The target is a YhcH/YjgK/YiaL family protein from Bacillota.

Target sequence: MLTENIKIEGKWDYRAVRFRRAIAFLKETDFLNEQPGSVLQIGDGMRAEVQEYETMPADTCRFESHRKYFDIQYVASGEECMGYIRQSELTPAEPYDAERDLAFYEEPQTAGRVHLRAGDFAVVSPDDGHKPRCIGDAPCLVRKIVVKVPVED

Starting minibinder sequence: NREERQAYDRRKLRNYAAELRLLRRMARQIREAKPKSDSEYVEVKFGPGKPGDDGYGYGELSMRQVRRAFRRLFRRLRALLREIAAQ

All structures and binding effects described here are computed rather than measured.

## Positions 22 and 69

The substitutions L22->K/A69->M alter two helices of the binder, where L22 rests against target P139 and A69 against target P57. Predicted recognition of the target is poorer than for the starting design, which remains the parent sequence. No reliable pose emerges, but a charge beside one proline or extra bulk beside the other may be unfavorable.

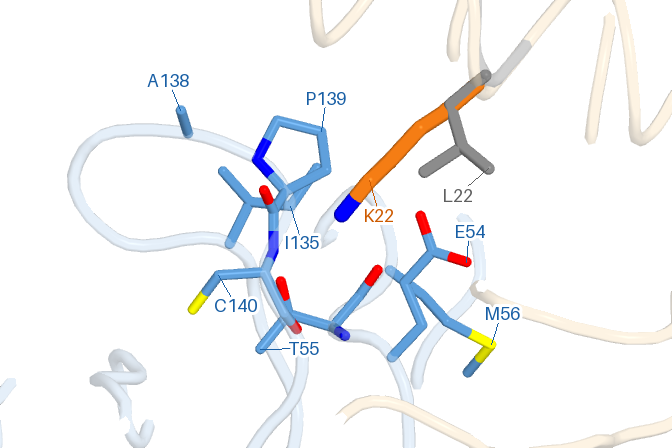
L22->K overlaid on the parent pose, with the old side chain gray, the new one orange and target residues, including M56, I135 and P139, blue. Throughout, dashed lines are the polar contacts of just the one model drawn; the text goes by what most predictions agree on, which may be fewer bonds.

## Positions 46 and 53

F46->I/D53->S changes two binder loop residues: F46 contacts target M56, while D53 has no stable partner. Computed binding comes out far stronger, and this variant becomes the parent sequence. I46 contacts target Y53 and M56 and forms a backbone-to-backbone hydrogen bond with E54, while binder Y41 and E60 both engage target R62. S53 remains unengaged, suggesting that the β-branched isoleucine helps seat the loop against the target strand, although its effect is not isolated.

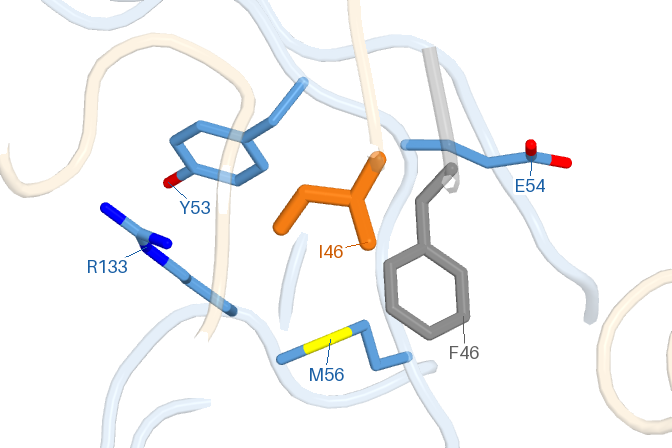
F46->I beside target Y53, E54, M56 and R133.

## Positions 26 and 58

M26->L/Y58->Q replaces a methionine lying across target M56 and P57 and a tyrosine grazing target R133. The variant is predicted to lose affinity and is set aside. L26 reaches only M56, and Q58 makes no lasting contact, so lost packing at either site could be responsible.

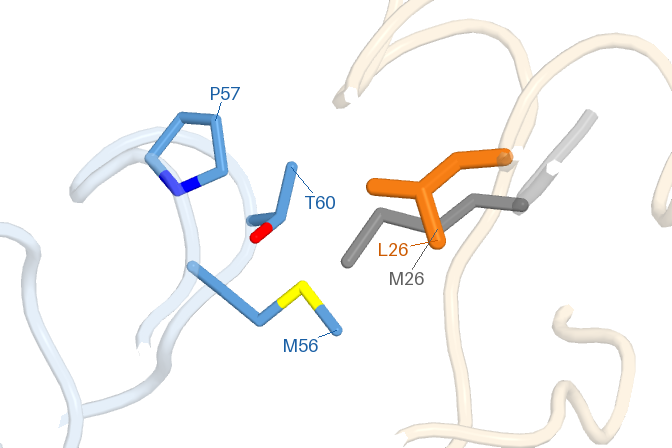
M26->L near target M56, P57 and T60.

## Positions 19 and 57

In E19->H/G57->Y, the original glutamate lies against target P57 and I135, and the glycine just reaches target E52. With this pair included, the binder is expected to fall far short of the parent sequence. Its placement is uncertain; histidine may fit poorly, or the loop may need glycine's flexibility.

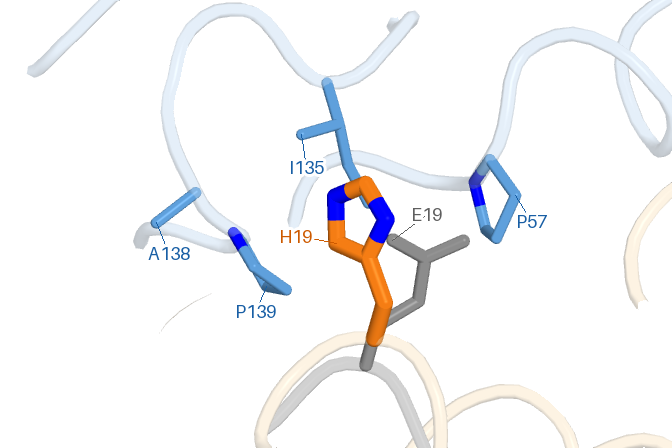
E19->H beside target P57, I135 and P139.

## Positions 46 and 61

I46->R/L61->S replaces the isoleucine on target Y53 and M56 and a strand leucine on target M56 and T60. The binder bearing both greatly underperforms the parent sequence in the prediction. No dependable pose is found, plausibly because two nonpolar neighbors of target M56 become polar at once.

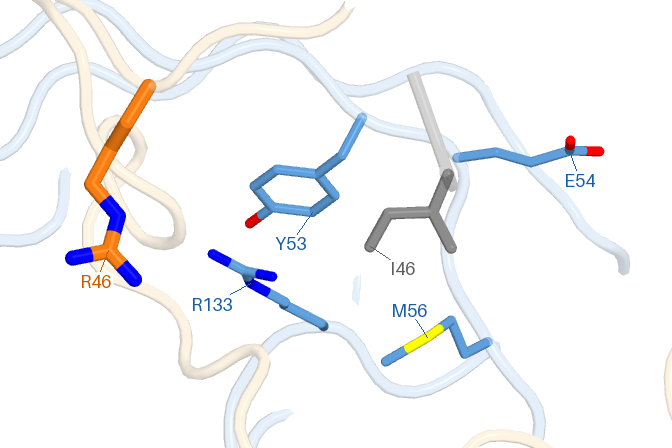
I46->R overlaid on the parent pose, near target Y53, E54 and M56.

## Positions 15 and 61

N15->D/L61->R alters the binder's contacts with target D137 and A138 and with target M56 and T60, respectively. The variant is predicted to associate much less readily than the parent sequence. D15 retains only A138, perhaps repelled by D137. R61 hydrogen-bonds to T60 but leaves M56, and binder M26, I46 and P48 each lose packing, which the new bonds apparently cannot offset.

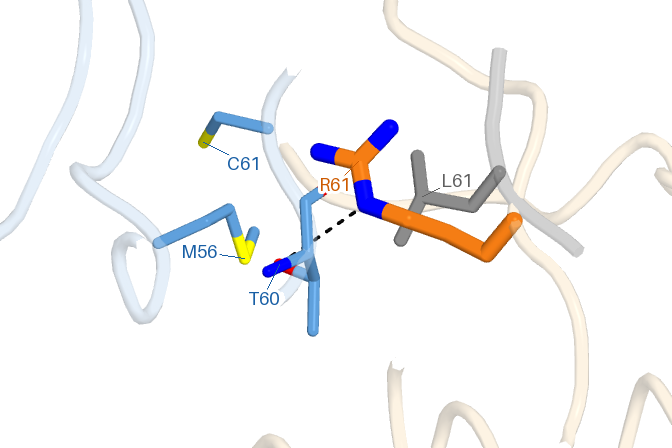
L61->R beside target M56, T60 and C61.

## Positions 19 and 61

E19->M/L61->Y replaces the glutamate on target P57 and I135 and the leucine on target M56 and T60. Modelled recognition is far poorer than for the parent sequence. Without a trustworthy pose, contacts cannot explain the loss.

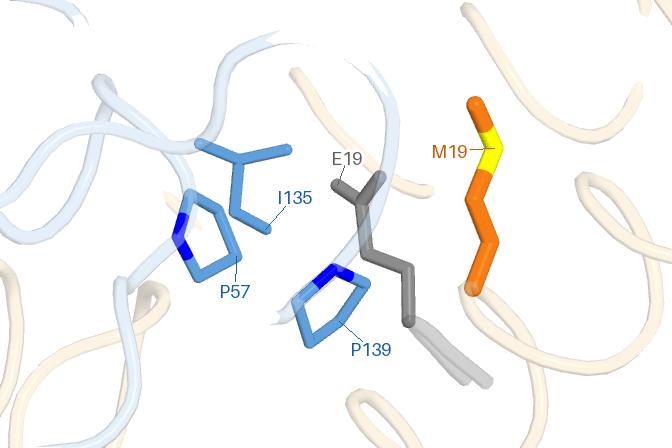
E19->M overlaid on the parent pose, near target P57, I135 and P139.

## Positions 18 and 26

A18->S/M26->N affects the binder's first helix, where A18 meets target P139 and M26 meets target M56 and P57. Predicted binding comes out weaker than for the parent sequence. S18 preserves its contact, and binder R68 gains a salt bridge to target D59, but N26 only brushes M56. A short, polar amide probably covers this nonpolar patch poorly.

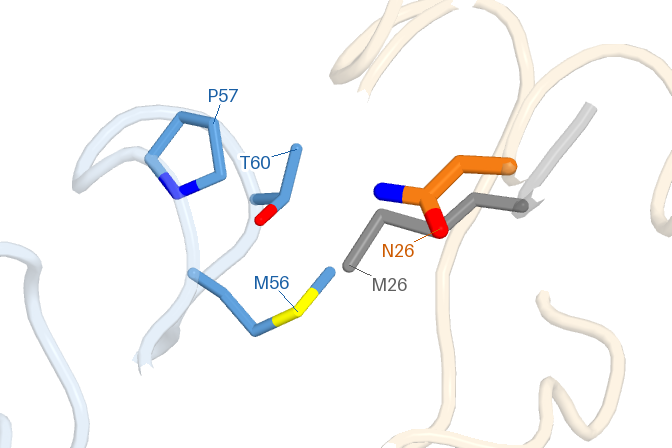
M26->N near target M56, P57 and T60.

## Positions 48 and 55

P48->K/G55->Q changes a loop proline resting on target E52 and a glycine skimming target Q51. The variant roughly keeps its predicted affinity and is not adopted. K48 forms a salt bridge with E52 and contacts target P36, while Q55 stays marginal. The ion pair may only repay the costs of desolvation and added flexibility.

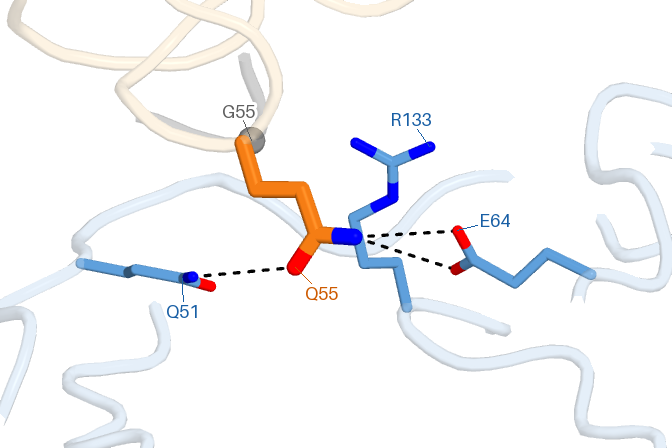
G55->Q near target Q51, E64 and R133.

## Positions 60 and 61

E60->D/L61->Y shortens the glutamate paired with target R62 and enlarges the residue on target M56 and T60. With both included, the binder is expected to trail the parent sequence badly. D60 scarcely reaches R62, and although Y61 keeps both neighbors, binder M26 loses target P57. The broken salt bridge and the aromatic bulk may both contribute.

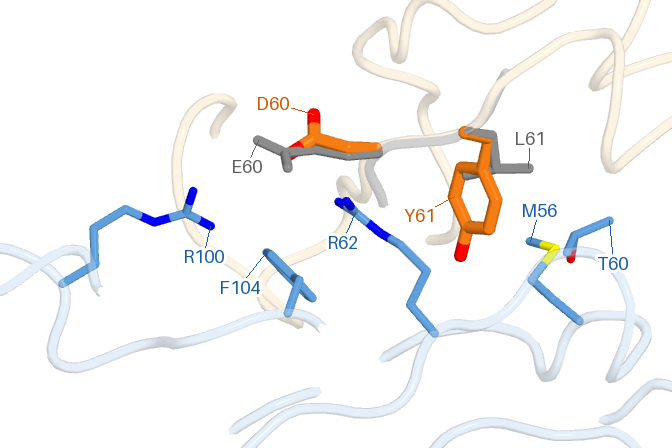
E60->D/L61->Y beside target M56, T60, R62 and R100.

## Positions 26 and 65

M26->L/Q65->N replaces the methionine on target M56 and P57 and a second-helix glutamine on target T60. The binder bearing these substitutions is computed to perform far worse than the parent sequence. N65 still contacts T60, whereas L26 hardly meets M56. Reduced reach may matter, but the contacts do not explain so large a loss.

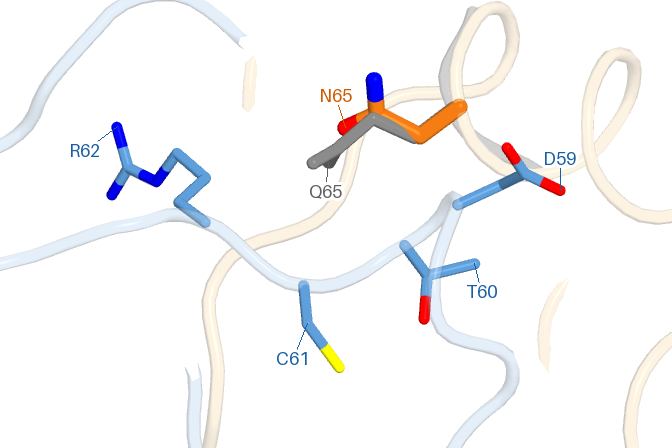
Q65->N near target D59, T60 and R62.

## Positions 54 and 61

D54->H/L61->V changes a loop aspartate with no persistent contact in the parent sequence and the leucine on target M56 and T60. The variant is predicted to associate more readily and becomes the new parent sequence. H54 has no stable partner, V61 touches only T60, and binder M26 loses target P57, so these contacts do not account for the gain. Valine's compactness and preference for strands may help, as may removal of the aspartate's charge.

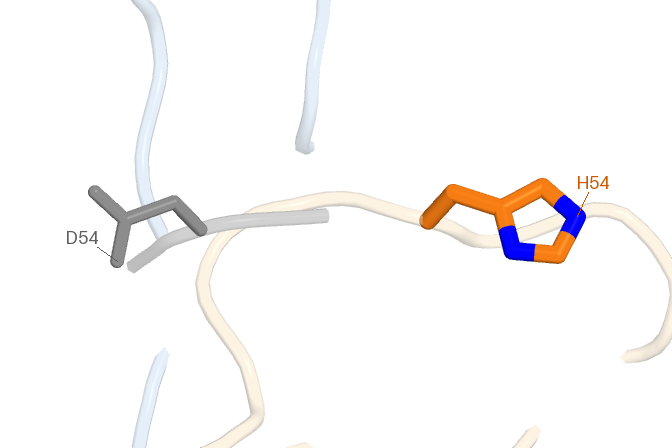
D54->H with the previous binder overlaid on the new pose and no target residue near enough to show.

## Positions 43 and 72

In E43->L/R72->H, the original glutamate has no stable partner, while the arginine forms a salt bridge with target D59. Predicted recognition is about equal to that of the parent sequence, which is retained. L43 stays unengaged, H72 hydrogen-bonds to D59, and binder A69 also meets D59, possibly compensating for the lost ion pair.

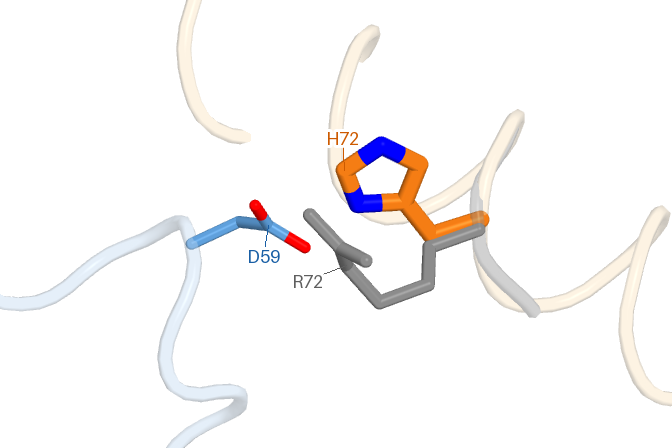
R72->H beside target D59.

## Positions 53 and 72

S53->D/R72->H restores aspartate at an unengaged loop position and again replaces the arginine paired with target D59. Computed binding comes out level with the parent sequence, and neither substitution is kept. D53 finds no partner, and H72 again hydrogen-bonds to D59, suggesting that a salt bridge is dispensable here.

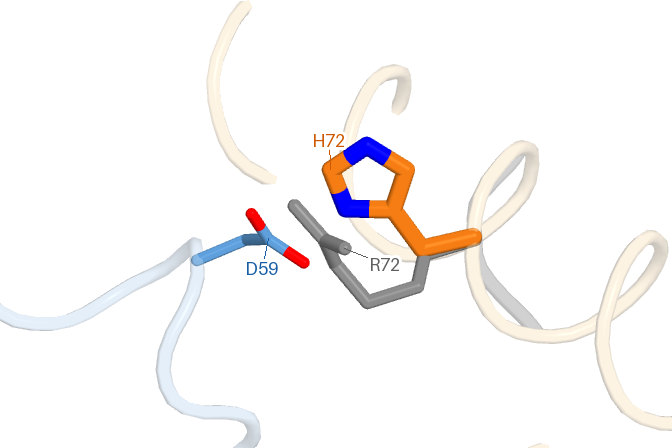
R72->H and the neighboring target residue D59.

## Positions 19 and 60

E19->A/E60->K removes two glutamates: E19 lies on target P57, I135 and P139, and E60 pairs with target R62 and R100. The variant suffers a large predicted loss of affinity. A19 only grazes I135 and P139, and K60 brings a positive charge close to R100. Lost packing and repulsion probably act together.

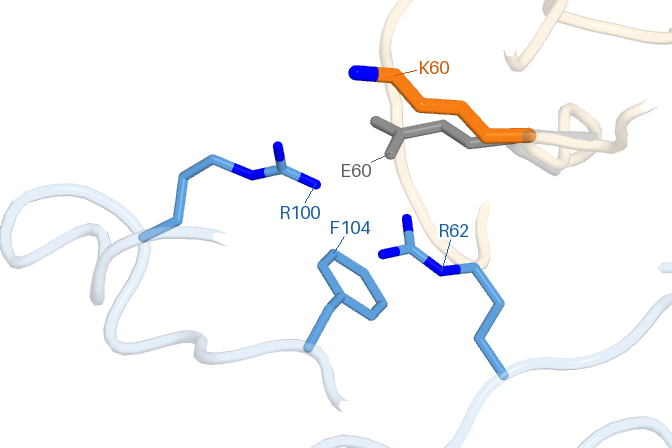
E60->K near target R62, R100 and F104.

## Positions 26 and 53

M26->L/S53->D changes the methionine, now on target M56 and T60, and the unengaged serine. With this pair included, the binder is expected to track the parent sequence closely, and it is not carried forward. L26 makes only faint contacts, and D53 brushes target G37. Binder Y56 loses target E49, but I46 gains target R133 and H54 gains target G37 and V39. These gains, or the different accompanying residues, may explain why leucine is tolerated here.

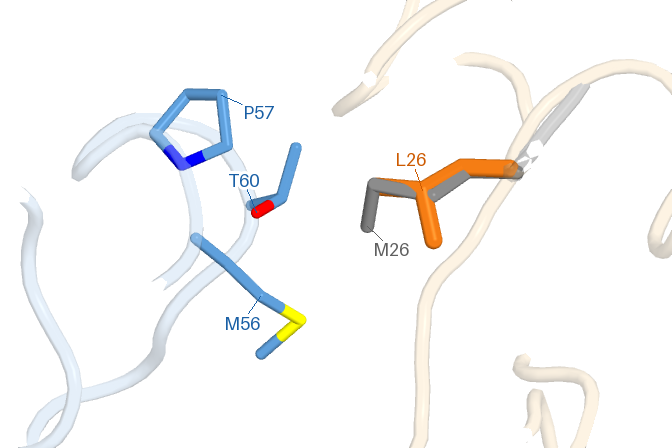
M26->L beside target M56, P57 and T60.

## Positions 55 and 61

G55->Y/V61->F puts aromatic rings in place of a glycine without stable contacts and the valine on target T60. The resulting binder is predicted to underperform the parent sequence by a wide margin. Y55 contacts target Q51 and hydrogen-bonds to target E64, and F61 covers target M56 and T60, but binder Y58 loses its backbone hydrogen bond to target R133. The added bulk may displace the binder's strand.

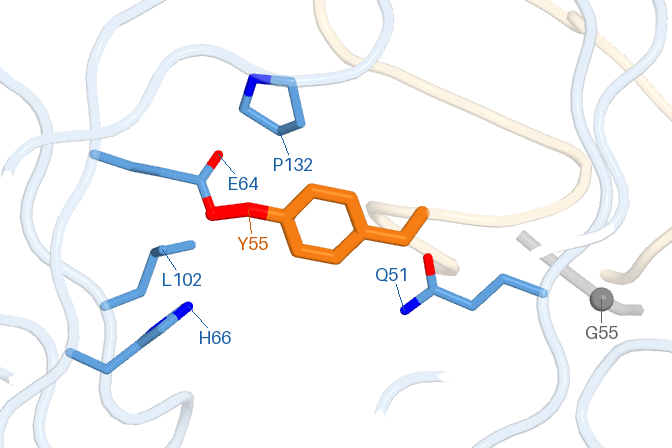
G55->Y near target Q51, E64 and H66, with the previous binder overlaid on the new pose.

## Positions 46 and 55

I46->Y/G55->Y replaces the same glycine and the isoleucine that engages target Y53, E54 and M56. The variant is modelled to associate less readily than the parent sequence. Y46 hydrogen-bonds to target R133 but gives up Y53 and the backbone bond to E54, while Y55 meets target G37 and Q51. Binder Y56 and E60 lose target E49 and R100, respectively, suggesting that accommodating the rings disturbs existing interactions.

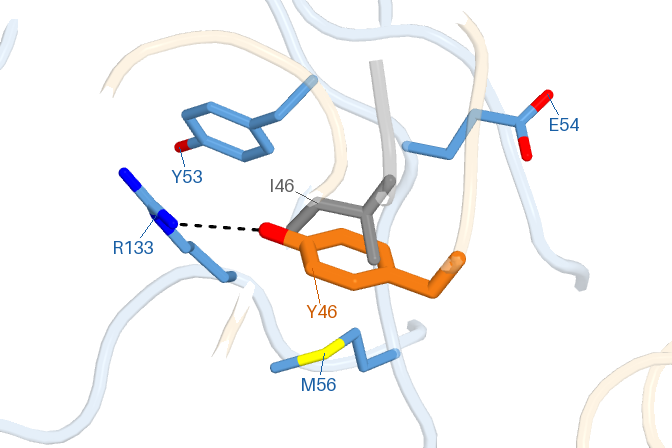
I46->Y beside target Y53, E54, M56 and R133.

## Positions 41 and 53

Y41->V/S53->W replaces the tyrosine lying against target R62 and the unengaged serine. Predicted recognition is poorer than for the parent sequence. V41 has no lasting contact, W53 rests on target G37, and binder I46 loses target Y53 and its backbone bond to target E54. Either the missing aromatic contact with arginine or a shifted loop could be the cause.

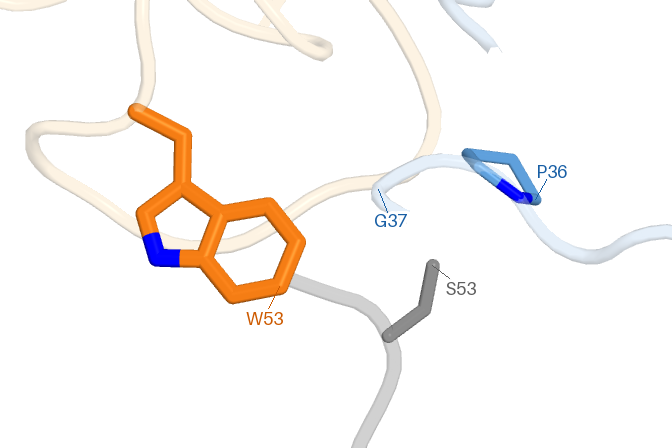
S53->W near target P36 and G37, with the previous binder overlaid on the new pose.

## The preferred design

The best design carries F46->I/D53->S/D54->H/L61->V. Its interface is modelled with confidence, and its predicted binding is far stronger than that of the starting design.

Final sequence: NREERQAYDRRKLRNYAAELRLLRRMARQIREAKPKSDSEYVEVKIGPGKPGSHGYGYGEVSMRQVRRAFRRLFRRLRALLREIAAQ

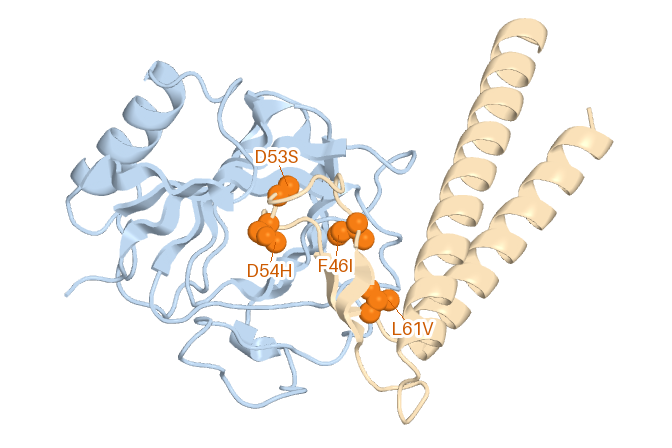
The final complex, with the target pale blue, the binder pale orange and side chains that differ from the start as orange spheres.

The predictions favor compact, nonpolar side chains around target Y53, M56 and T60: isoleucine at binder position 46, with its backbone bonded to target E54, and valine at 61. On the binder's first helix, they favor E19 against target P57, I135 and P139, and nonpolar residues at 22 and 26, where methionine is more dependable than leucine at 26. Target R62 and R100 are best matched by glutamate at binder position 60, supported by Y41 against R62. Target D59 accepts either arginine or histidine at binder position 72.

Because the substitutions come in pairs, these single-position preferences are inferences. With that limit, the predictions argue against aromatic or polar residues at binder position 61, arginine or aromatic rings at 46, tyrosine at 55 or 57, replacement of E19, and a shorter or positively charged residue at 60. They also favor preserving the backbone hydrogen bonds to target E54 and R133 over adding contacts with larger side chains.